The target is endoribonuclease YbeY from an unclassified member of Candidatus Omnitrophota.

Target sequence: MLSYRKNSNQVMITNRVSRYQIKKNRLERIVRNLLGQLGYRRTLLSLVFVSDDRLKCLNQKYLNHAWNTDVLAFSFRPVLQNRRRNKAEVSSTREAPRFLGELVISPQRAEVQAKHFQVPLQEELMRYVCHGILHLSGFSDQTKHERERMRRAENRLLNRAVGFQSVV

Starting nanobody, numbered sequentially: QVQLQESGGGLVQSGGSLRLSCAASRNSPFLLAMGWYRQAPGNQRELVASIVVGTNEYYVDSVKGRFTISRDIAENTVYLQMNSLNPEDTAVYYCKGILFRGGRQYDYWGKGTQVTVSS

Computed backbone of the complex, before any changes:
């Protein structure tokens, strides 16, 4: 039974904000499914939930510039050389998943924005997760057109994130 | 401009230890996220370990418990302590640094350092 999961995407969740009760198993399953739908195979994604103050501190103290304080996305993928990524993965003799990267998210920030946009917290939090994954997948949000494309992709992923209302 | 300099590679017997270091050039901005990758002949470059200051460290399963990644924040340097080495760890080890500037991620790579583990 467990051996079959070694060939799937994996999600590591670290919750450092005790006032938010993250349902790790449910969130992991949803995100793993989304990664599969995006074409990822045998990858690991790290999700870290931190306080709003902690996220601001990371941006201000270490990045020299304030930028998107909602989500930080760190890509650890090696350079892709073309469309052969999946072929190399399938023929690999190693069974360990490849580390995609790490998303750092503030549930407190998501809660503030959810109230502003009049949506449930669970929806806004999942949107932050989708946003981070799309950044790791090469999406950008620096121009108006890019932000619109990003938002449409987020909406598509949210529509496929069955059960996300139960992750917090 | 960010330049990364690896050191600490070499030849070691199986069961031995090495400590790799990777320092950013002077006047480099702080690199919040850094990682170690390795590439054996005929293989693709693969992540070995990563560290994001203030959040998590990650290790590939094959090195977990044997390798330790760490940072010297003041020196803008990342280390990889490699213990209980075996011949399968033989590879060129590369340092990667991640700079966030203006809302964008910029990746910088070192030139690599050879690690060879003899049986």

All structures and binding outcomes here are computed predictions, not laboratory measurements.

With N56W/Y58E, the binder ends up with far worse predicted binding than the starting design, our first reference. In the binder's CDR2, Asn56 hydrogen-bonds to target Thr14, Arg16, Ser46 and Glu102, while Tyr58 rests against target Leu44 and Phe99. The mutant cannot be placed reliably, perhaps because it puts bulk in a polar site and charge on a greasy one.

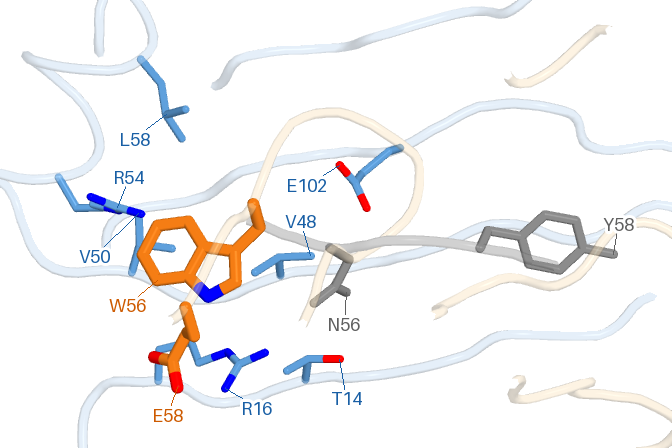
N56W/Y58E near target Thr14, Arg16 and Glu102, with old side chains gray, new ones orange and target residues blue. Throughout, dashed lines are the polar contacts of just the one model drawn; only those that persist from model to model count as bonds in the text.

Put simply, N56Y/Y58V makes the binder stick much less tightly in the model. Again, no dependable pose emerges. Tyrosine may be too large for Asn56's hydrogen-bond network, and valine too short to replace Tyr58, but the pair does not separate these effects.

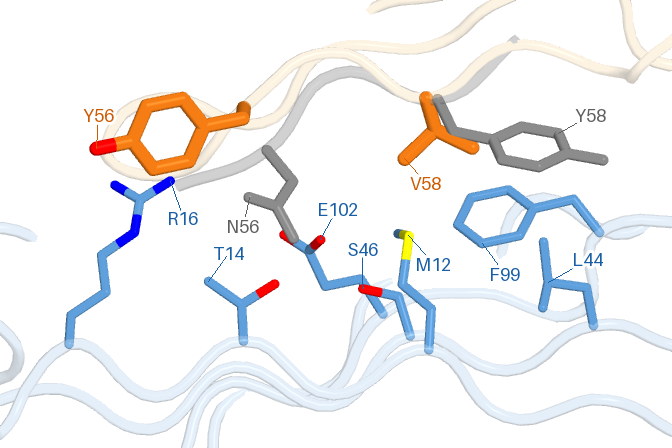
N56Y/Y58V laid onto the reference pose, near target Arg16, Leu44, Phe99 and Glu102.

Y58D is evaluated for its effect on binding, and the computed call is strongly unfavorable. This swap alone leaves the binding mode uncertain. A short, charged aspartate is probably a poor substitute for an aromatic ring against target Leu44 and Phe99.

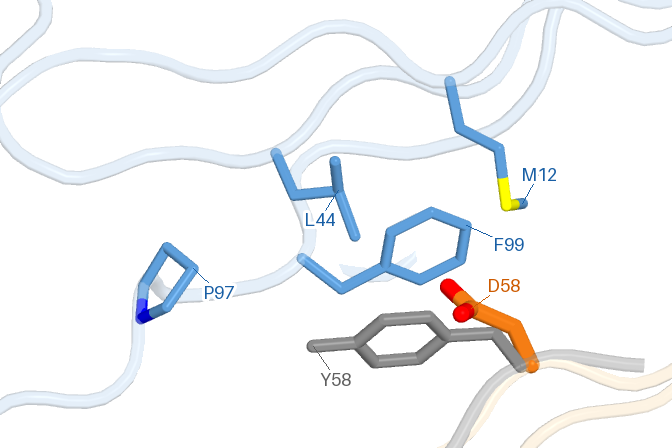
Y58D laid onto the reference pose, near target Leu44 and Phe99.

A33Y is expected to weaken binding severely. The binder's Ala33, in CDR1, touches target Phe74 with just a methyl group. The mutant has no trustworthy pose, suggesting that there is no room for a ring here.

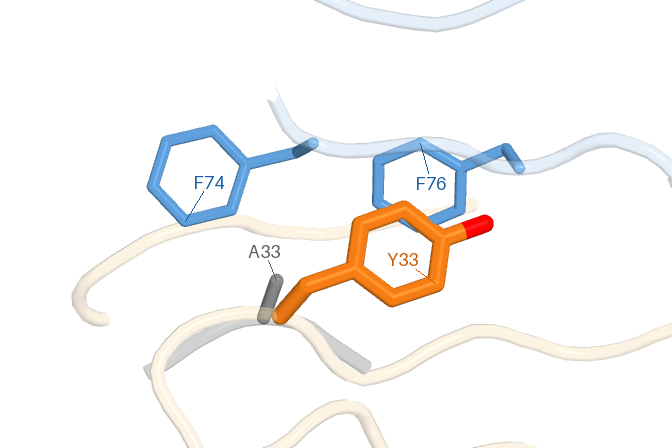
A33Y laid onto the reference pose, beside target Phe74 and Phe76.

Here V53I keeps predicted binding about steady. Val53, in the binder's CDR2, only grazes target Leu58. The longer isoleucine reaches target Tyr62, but binder Thr55 loses its contact with target Val48. Gain and loss may cancel, and the reference stays unchanged.

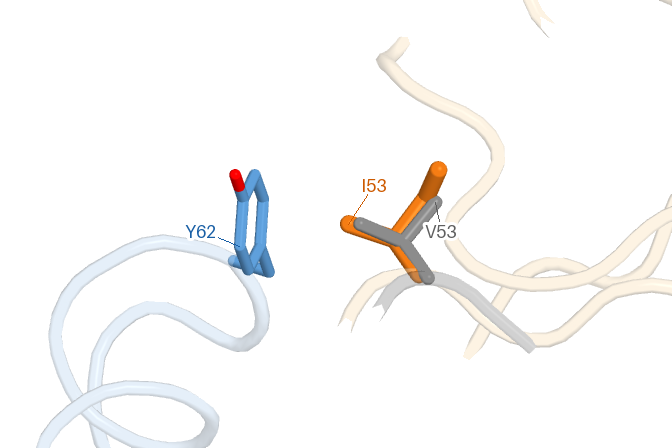
V53I beside target Tyr62.

As for G54A, the binder ends up binding far worse in the prediction. Its CDR2 Gly54 makes only glancing contact with target Arg16 and Arg54, and the mutant cannot be positioned with confidence. The contacts explain little, though the loop may need glycine's small size or backbone freedom.

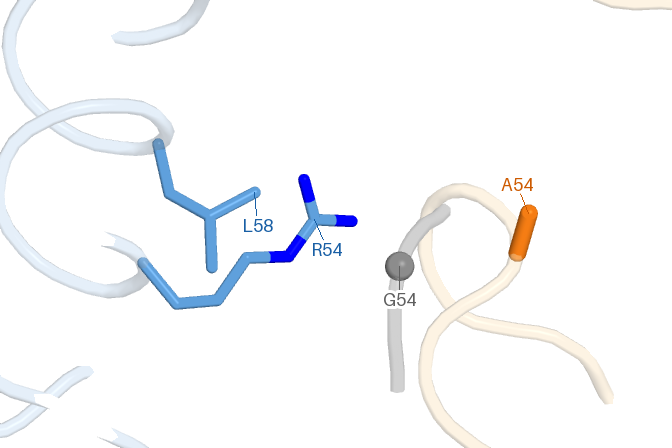
G54A near target Arg54 and Leu58.

In short, L32A/Q105R gives the binder a much looser modelled grip. In the reference, CDR1 Leu32 lies against target Tyr62, Leu63 and Phe74, and CDR3 Gln105 hydrogen-bonds to the backbone of target Ser75. No reliable complex is found for the mutant. Either the smaller hydrophobic side chain or the long, charged arginine could be responsible.

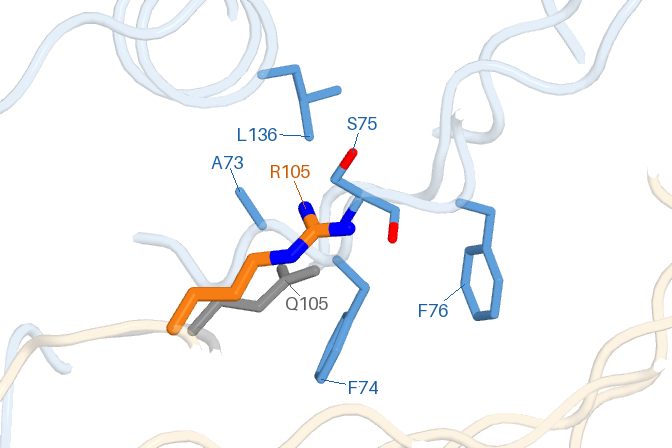
Q105R laid onto the reference pose, near target Ala73, Phe74 and Ser75.

When Y58T/I98T is evaluated, the predicted effect is strongly unfavorable. Binder Tyr58 covers target Leu44 and Phe99, while Ile98, in CDR3, leans on target Phe76. The mutant's placement is uncertain, but smaller, more polar threonines plausibly leave both hydrophobic spots poorly covered.

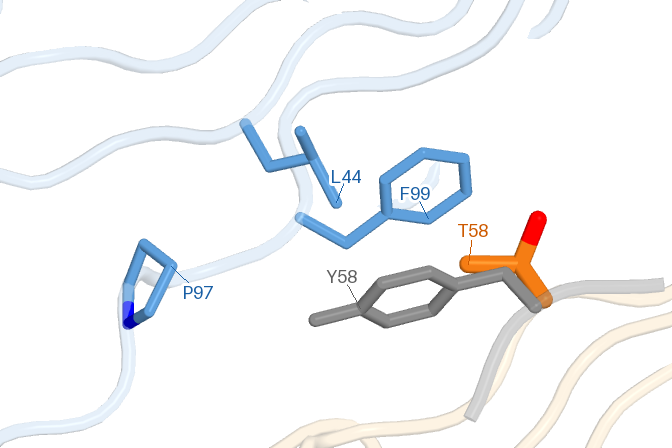
Y58T laid onto the reference pose, near target Leu44 and Phe99.

T55Q is expected to weaken binding greatly. The binder's CDR2 Thr55 sits against target Val48 and Val104, hydrogen-bonds to target Glu102, and bonds through its backbone to target Arg16. Glutamine yields no convincing pose. Its long, polar side chain may suit the valines less well than a compact, branched one.

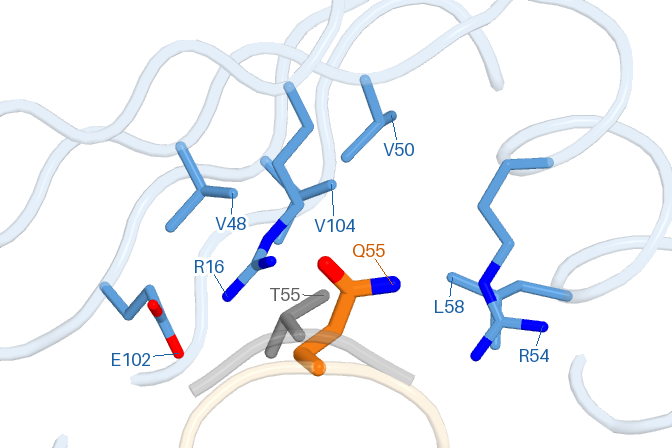
T55Q among target Arg16, Val48, Glu102 and Val104.

Here S50F/G102T lowers predicted binding. Binder Ser50, in CDR2, sits against target Phe76, whereas CDR3 Gly102 merely brushes target His65 and Gln142. Phenylalanine might crowd Phe76, or threonine might restrict the loop. Without a dependable pose neither can be singled out, and the starting design remains the reference.

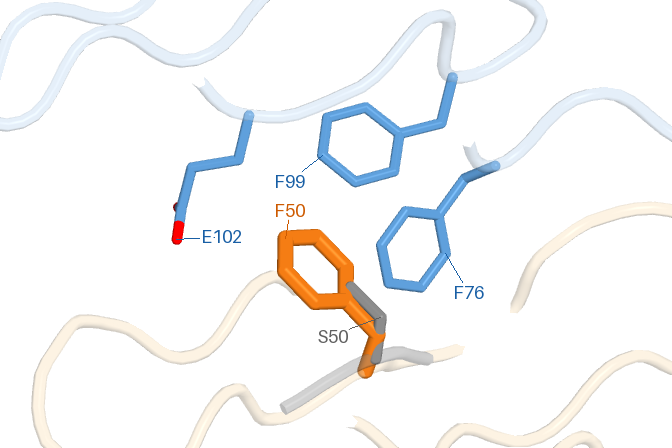
S50F near target Phe76, Phe99 and Glu102.

With L32A/Q105N, the binder ends up with better predicted binding, and this mutant becomes the reference. Binder Ala32 keeps the contact with target Phe74 but gives up Tyr62 and Leu63. Asn105 hydrogen-bonds to the target backbone at both Ala73 and Ser75, where glutamine bonded only to Ser75. Elsewhere, binder Ala33 gains target Phe76, framework Ile73 gains Tyr62, and Phe100 gains Leu72.

The shorter amide seems well matched to this target strand. Because L32A/Q105R differs only at position 105, asparagine is clearly favored over arginine there, although the gain over the start belongs to both swaps together.

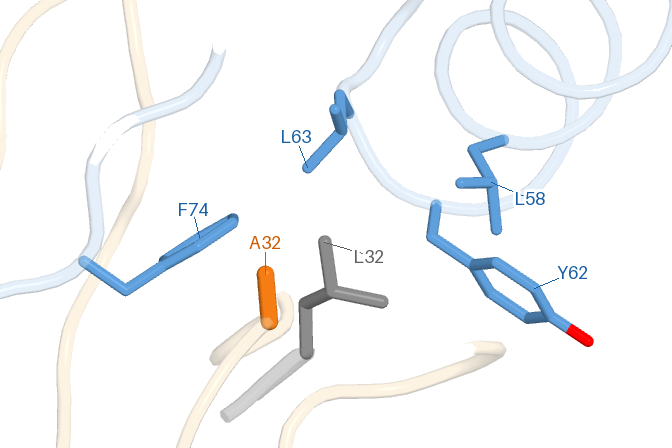
L32A near target Tyr62, Leu63 and Phe74.

Put simply, V52I makes the binder stick less tightly in the model. Both side chains at this CDR2 position touch target Phe74, Phe76 and Glu102, so the contacts do not explain the drop. The extra carbon may strain an already snug fit.

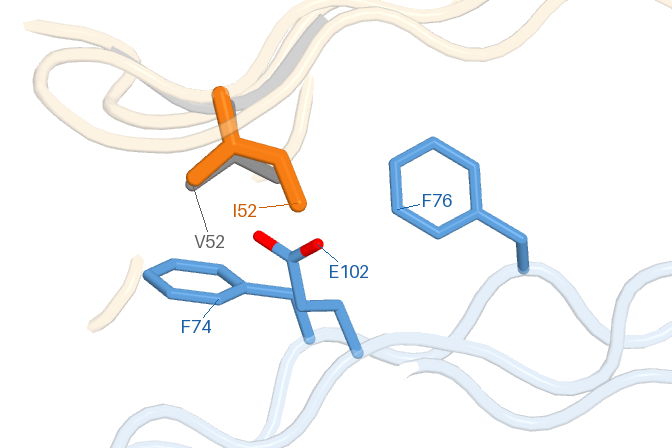
V52I against target Phe74, Phe76 and Glu102.

G35A/F100I is evaluated next, and the computed call is unfavorable. In the binder's CDR1, Ala35 rests on target Phe76, which glycine hardly reached. In CDR3, Ile100 retains target Leu63 and Phe74 but loses Phe100's contacts with Thr69 and Leu72. Crowding at Phe76 or a poor fit of the β-branched isoleucine could account for the result.

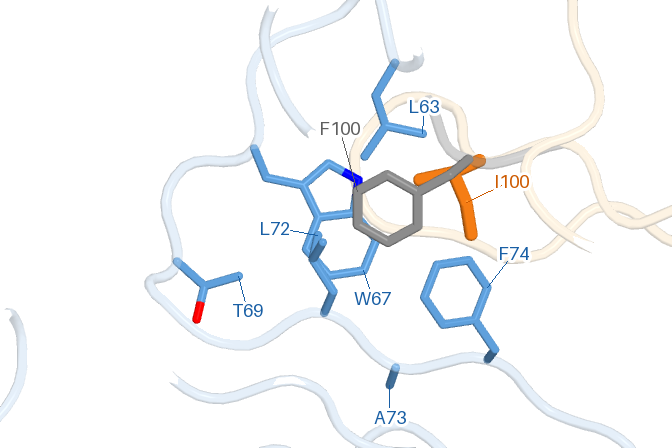
F100I near target Leu63, Thr69, Leu72 and Phe74.

F100L/G103S is expected to improve binding, and both CDR3 swaps join the reference. Binder Leu100 keeps only target Phe74 among phenylalanine's partners. Gly103 scarcely touched target Trp67, but Ser103 lies against target His135 and hydrogen-bonds to Asp141. That new polar anchor may supply the gain, though neither swap is tested alone. Evidently, shedding contacts at position 100 need not spoil a design.

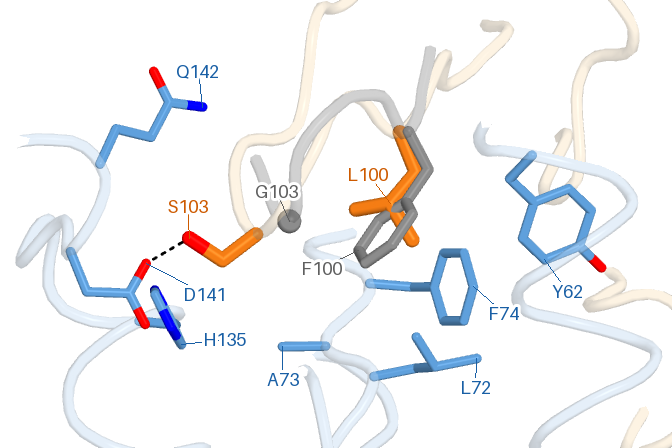
F100L/G103S near target Phe74, His135 and Asp141.

Here N56H/G102Y sharply lowers predicted binding. Binder His56 keeps the hydrogen bond to target Glu102 and touches Met12, but loses asparagine's bonds to Thr14 and Arg16. Binder Tyr102 reaches target His65, whereas glycine only skimmed Thr69. Meanwhile, binder Ser103 lets go of target His135 and Asp141, and Thr55 loses Val104. The new packing apparently cannot make up for disrupted hydrogen bonds in both loops.

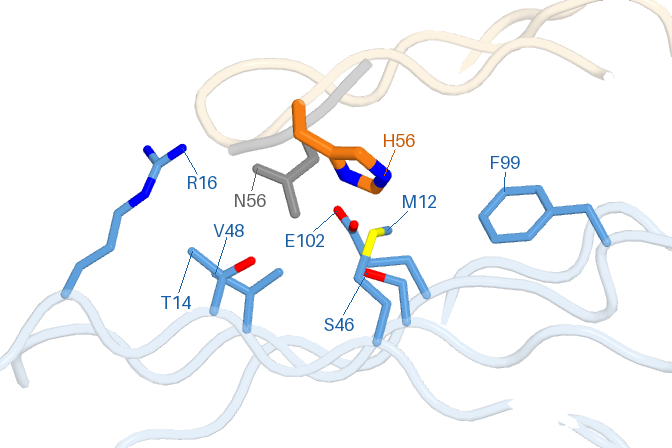
N56H near target Met12, Thr14, Arg16 and Glu102.

As for Y58W/I98N, the binder ends up binding far worse in the model. Binder Trp58 keeps target Leu44 and Phe99 and adds Met12. Asn98 barely reaches target Phe74 and Ser75, whereas Ile98 pressed against Phe74 and Phe76. Binder Ser103 gains a backbone hydrogen bond to target His135, and Val52 loses Glu102. Uncovering the phenylalanines is a likely cost, but tryptophan may share the blame.

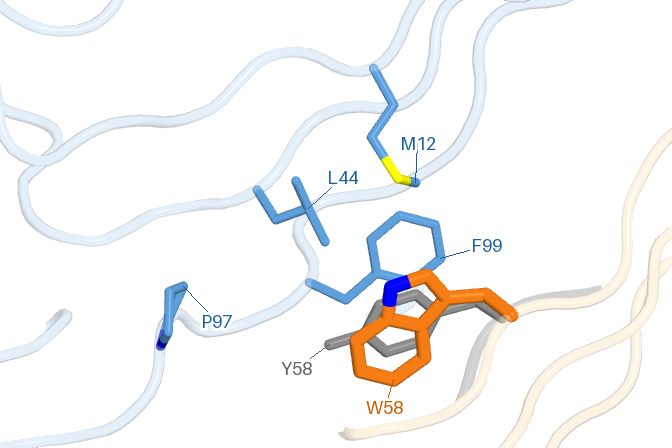
Y58W beside target Met12, Leu44 and Phe99.

In short, T55I tightens the binder's modelled hold, and the swap is kept. Binder Ile55 gives up threonine's hydrogen bond to target Glu102 but retains the backbone bond to Arg16 and the contacts with Val48 and Val104. It also reaches target Val50, Arg54 and Leu58. Binder Asn56 now nestles against target Val48 and Glu102, while Ala32 loses Phe74, and Ala33 and Leu47 lose Phe76. Together with T55Q, this suggests a largely hydrophobic pocket that rewards filling with a branched, nonpolar side chain.

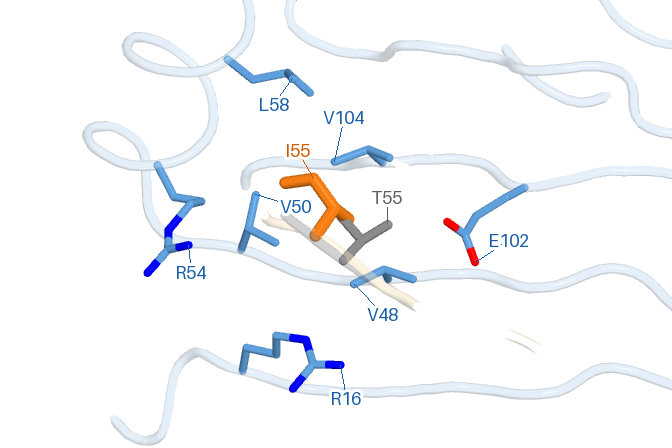
T55I among target Val48, Val50, Arg54, Leu58 and Val104.

The best design overall carries L32A/T55I/F100L/G103S/Q105N. It has a confidently modelled interface and is predicted to bind far better than the start.

Final sequence: QVQLQESGGGLVQSGGSLRLSCAASRNSPFLAAMGWYRQAPGNQRELVASIVVGINEYYVDSVKGRFTISRDIAENTVYLQMNSLNPEDTAVYYCKGILLRGSRNYDYWGKGTQVTVSS

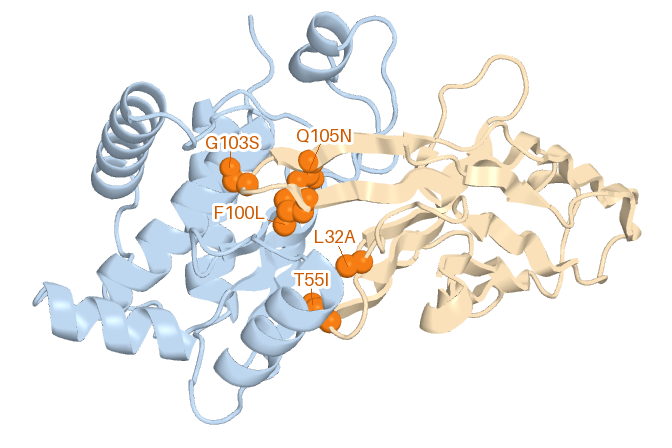
The final complex, with the target pale blue, the binder pale orange and side chains that differ from the start as orange spheres.

The predictions favor a binder that covers the target's hydrophobic patches with closely fitting side chains. Target Phe74 and Phe76 are central, met by small Ala33 and Ser50 and aliphatic Val52, Ile98 and Leu100 on the binder. Isoleucine at binder position 55 suits the pocket around target Val48, Val50, Leu58 and Val104, and tyrosine at 58 suits target Leu44 and Phe99.

Around this core, the models favor short polar side chains on the binder: Asn56 for target Arg16 and Glu102, Ser103 for Asp141, and Asn105 for the backbone of Ala73 and Ser75. Binder Tyr37 and Lys96 also hydrogen-bond to the target backbone, but are never varied.

The predictions argue against enlarging binder Ala33, Val52 or Gly54, and against glutamine at 55, aspartate at 58 or arginine at 105. With less certainty, since these swaps come only in pairs, they also discourage rings at 50 or 56, polar residues at 98, and replacing Gly102.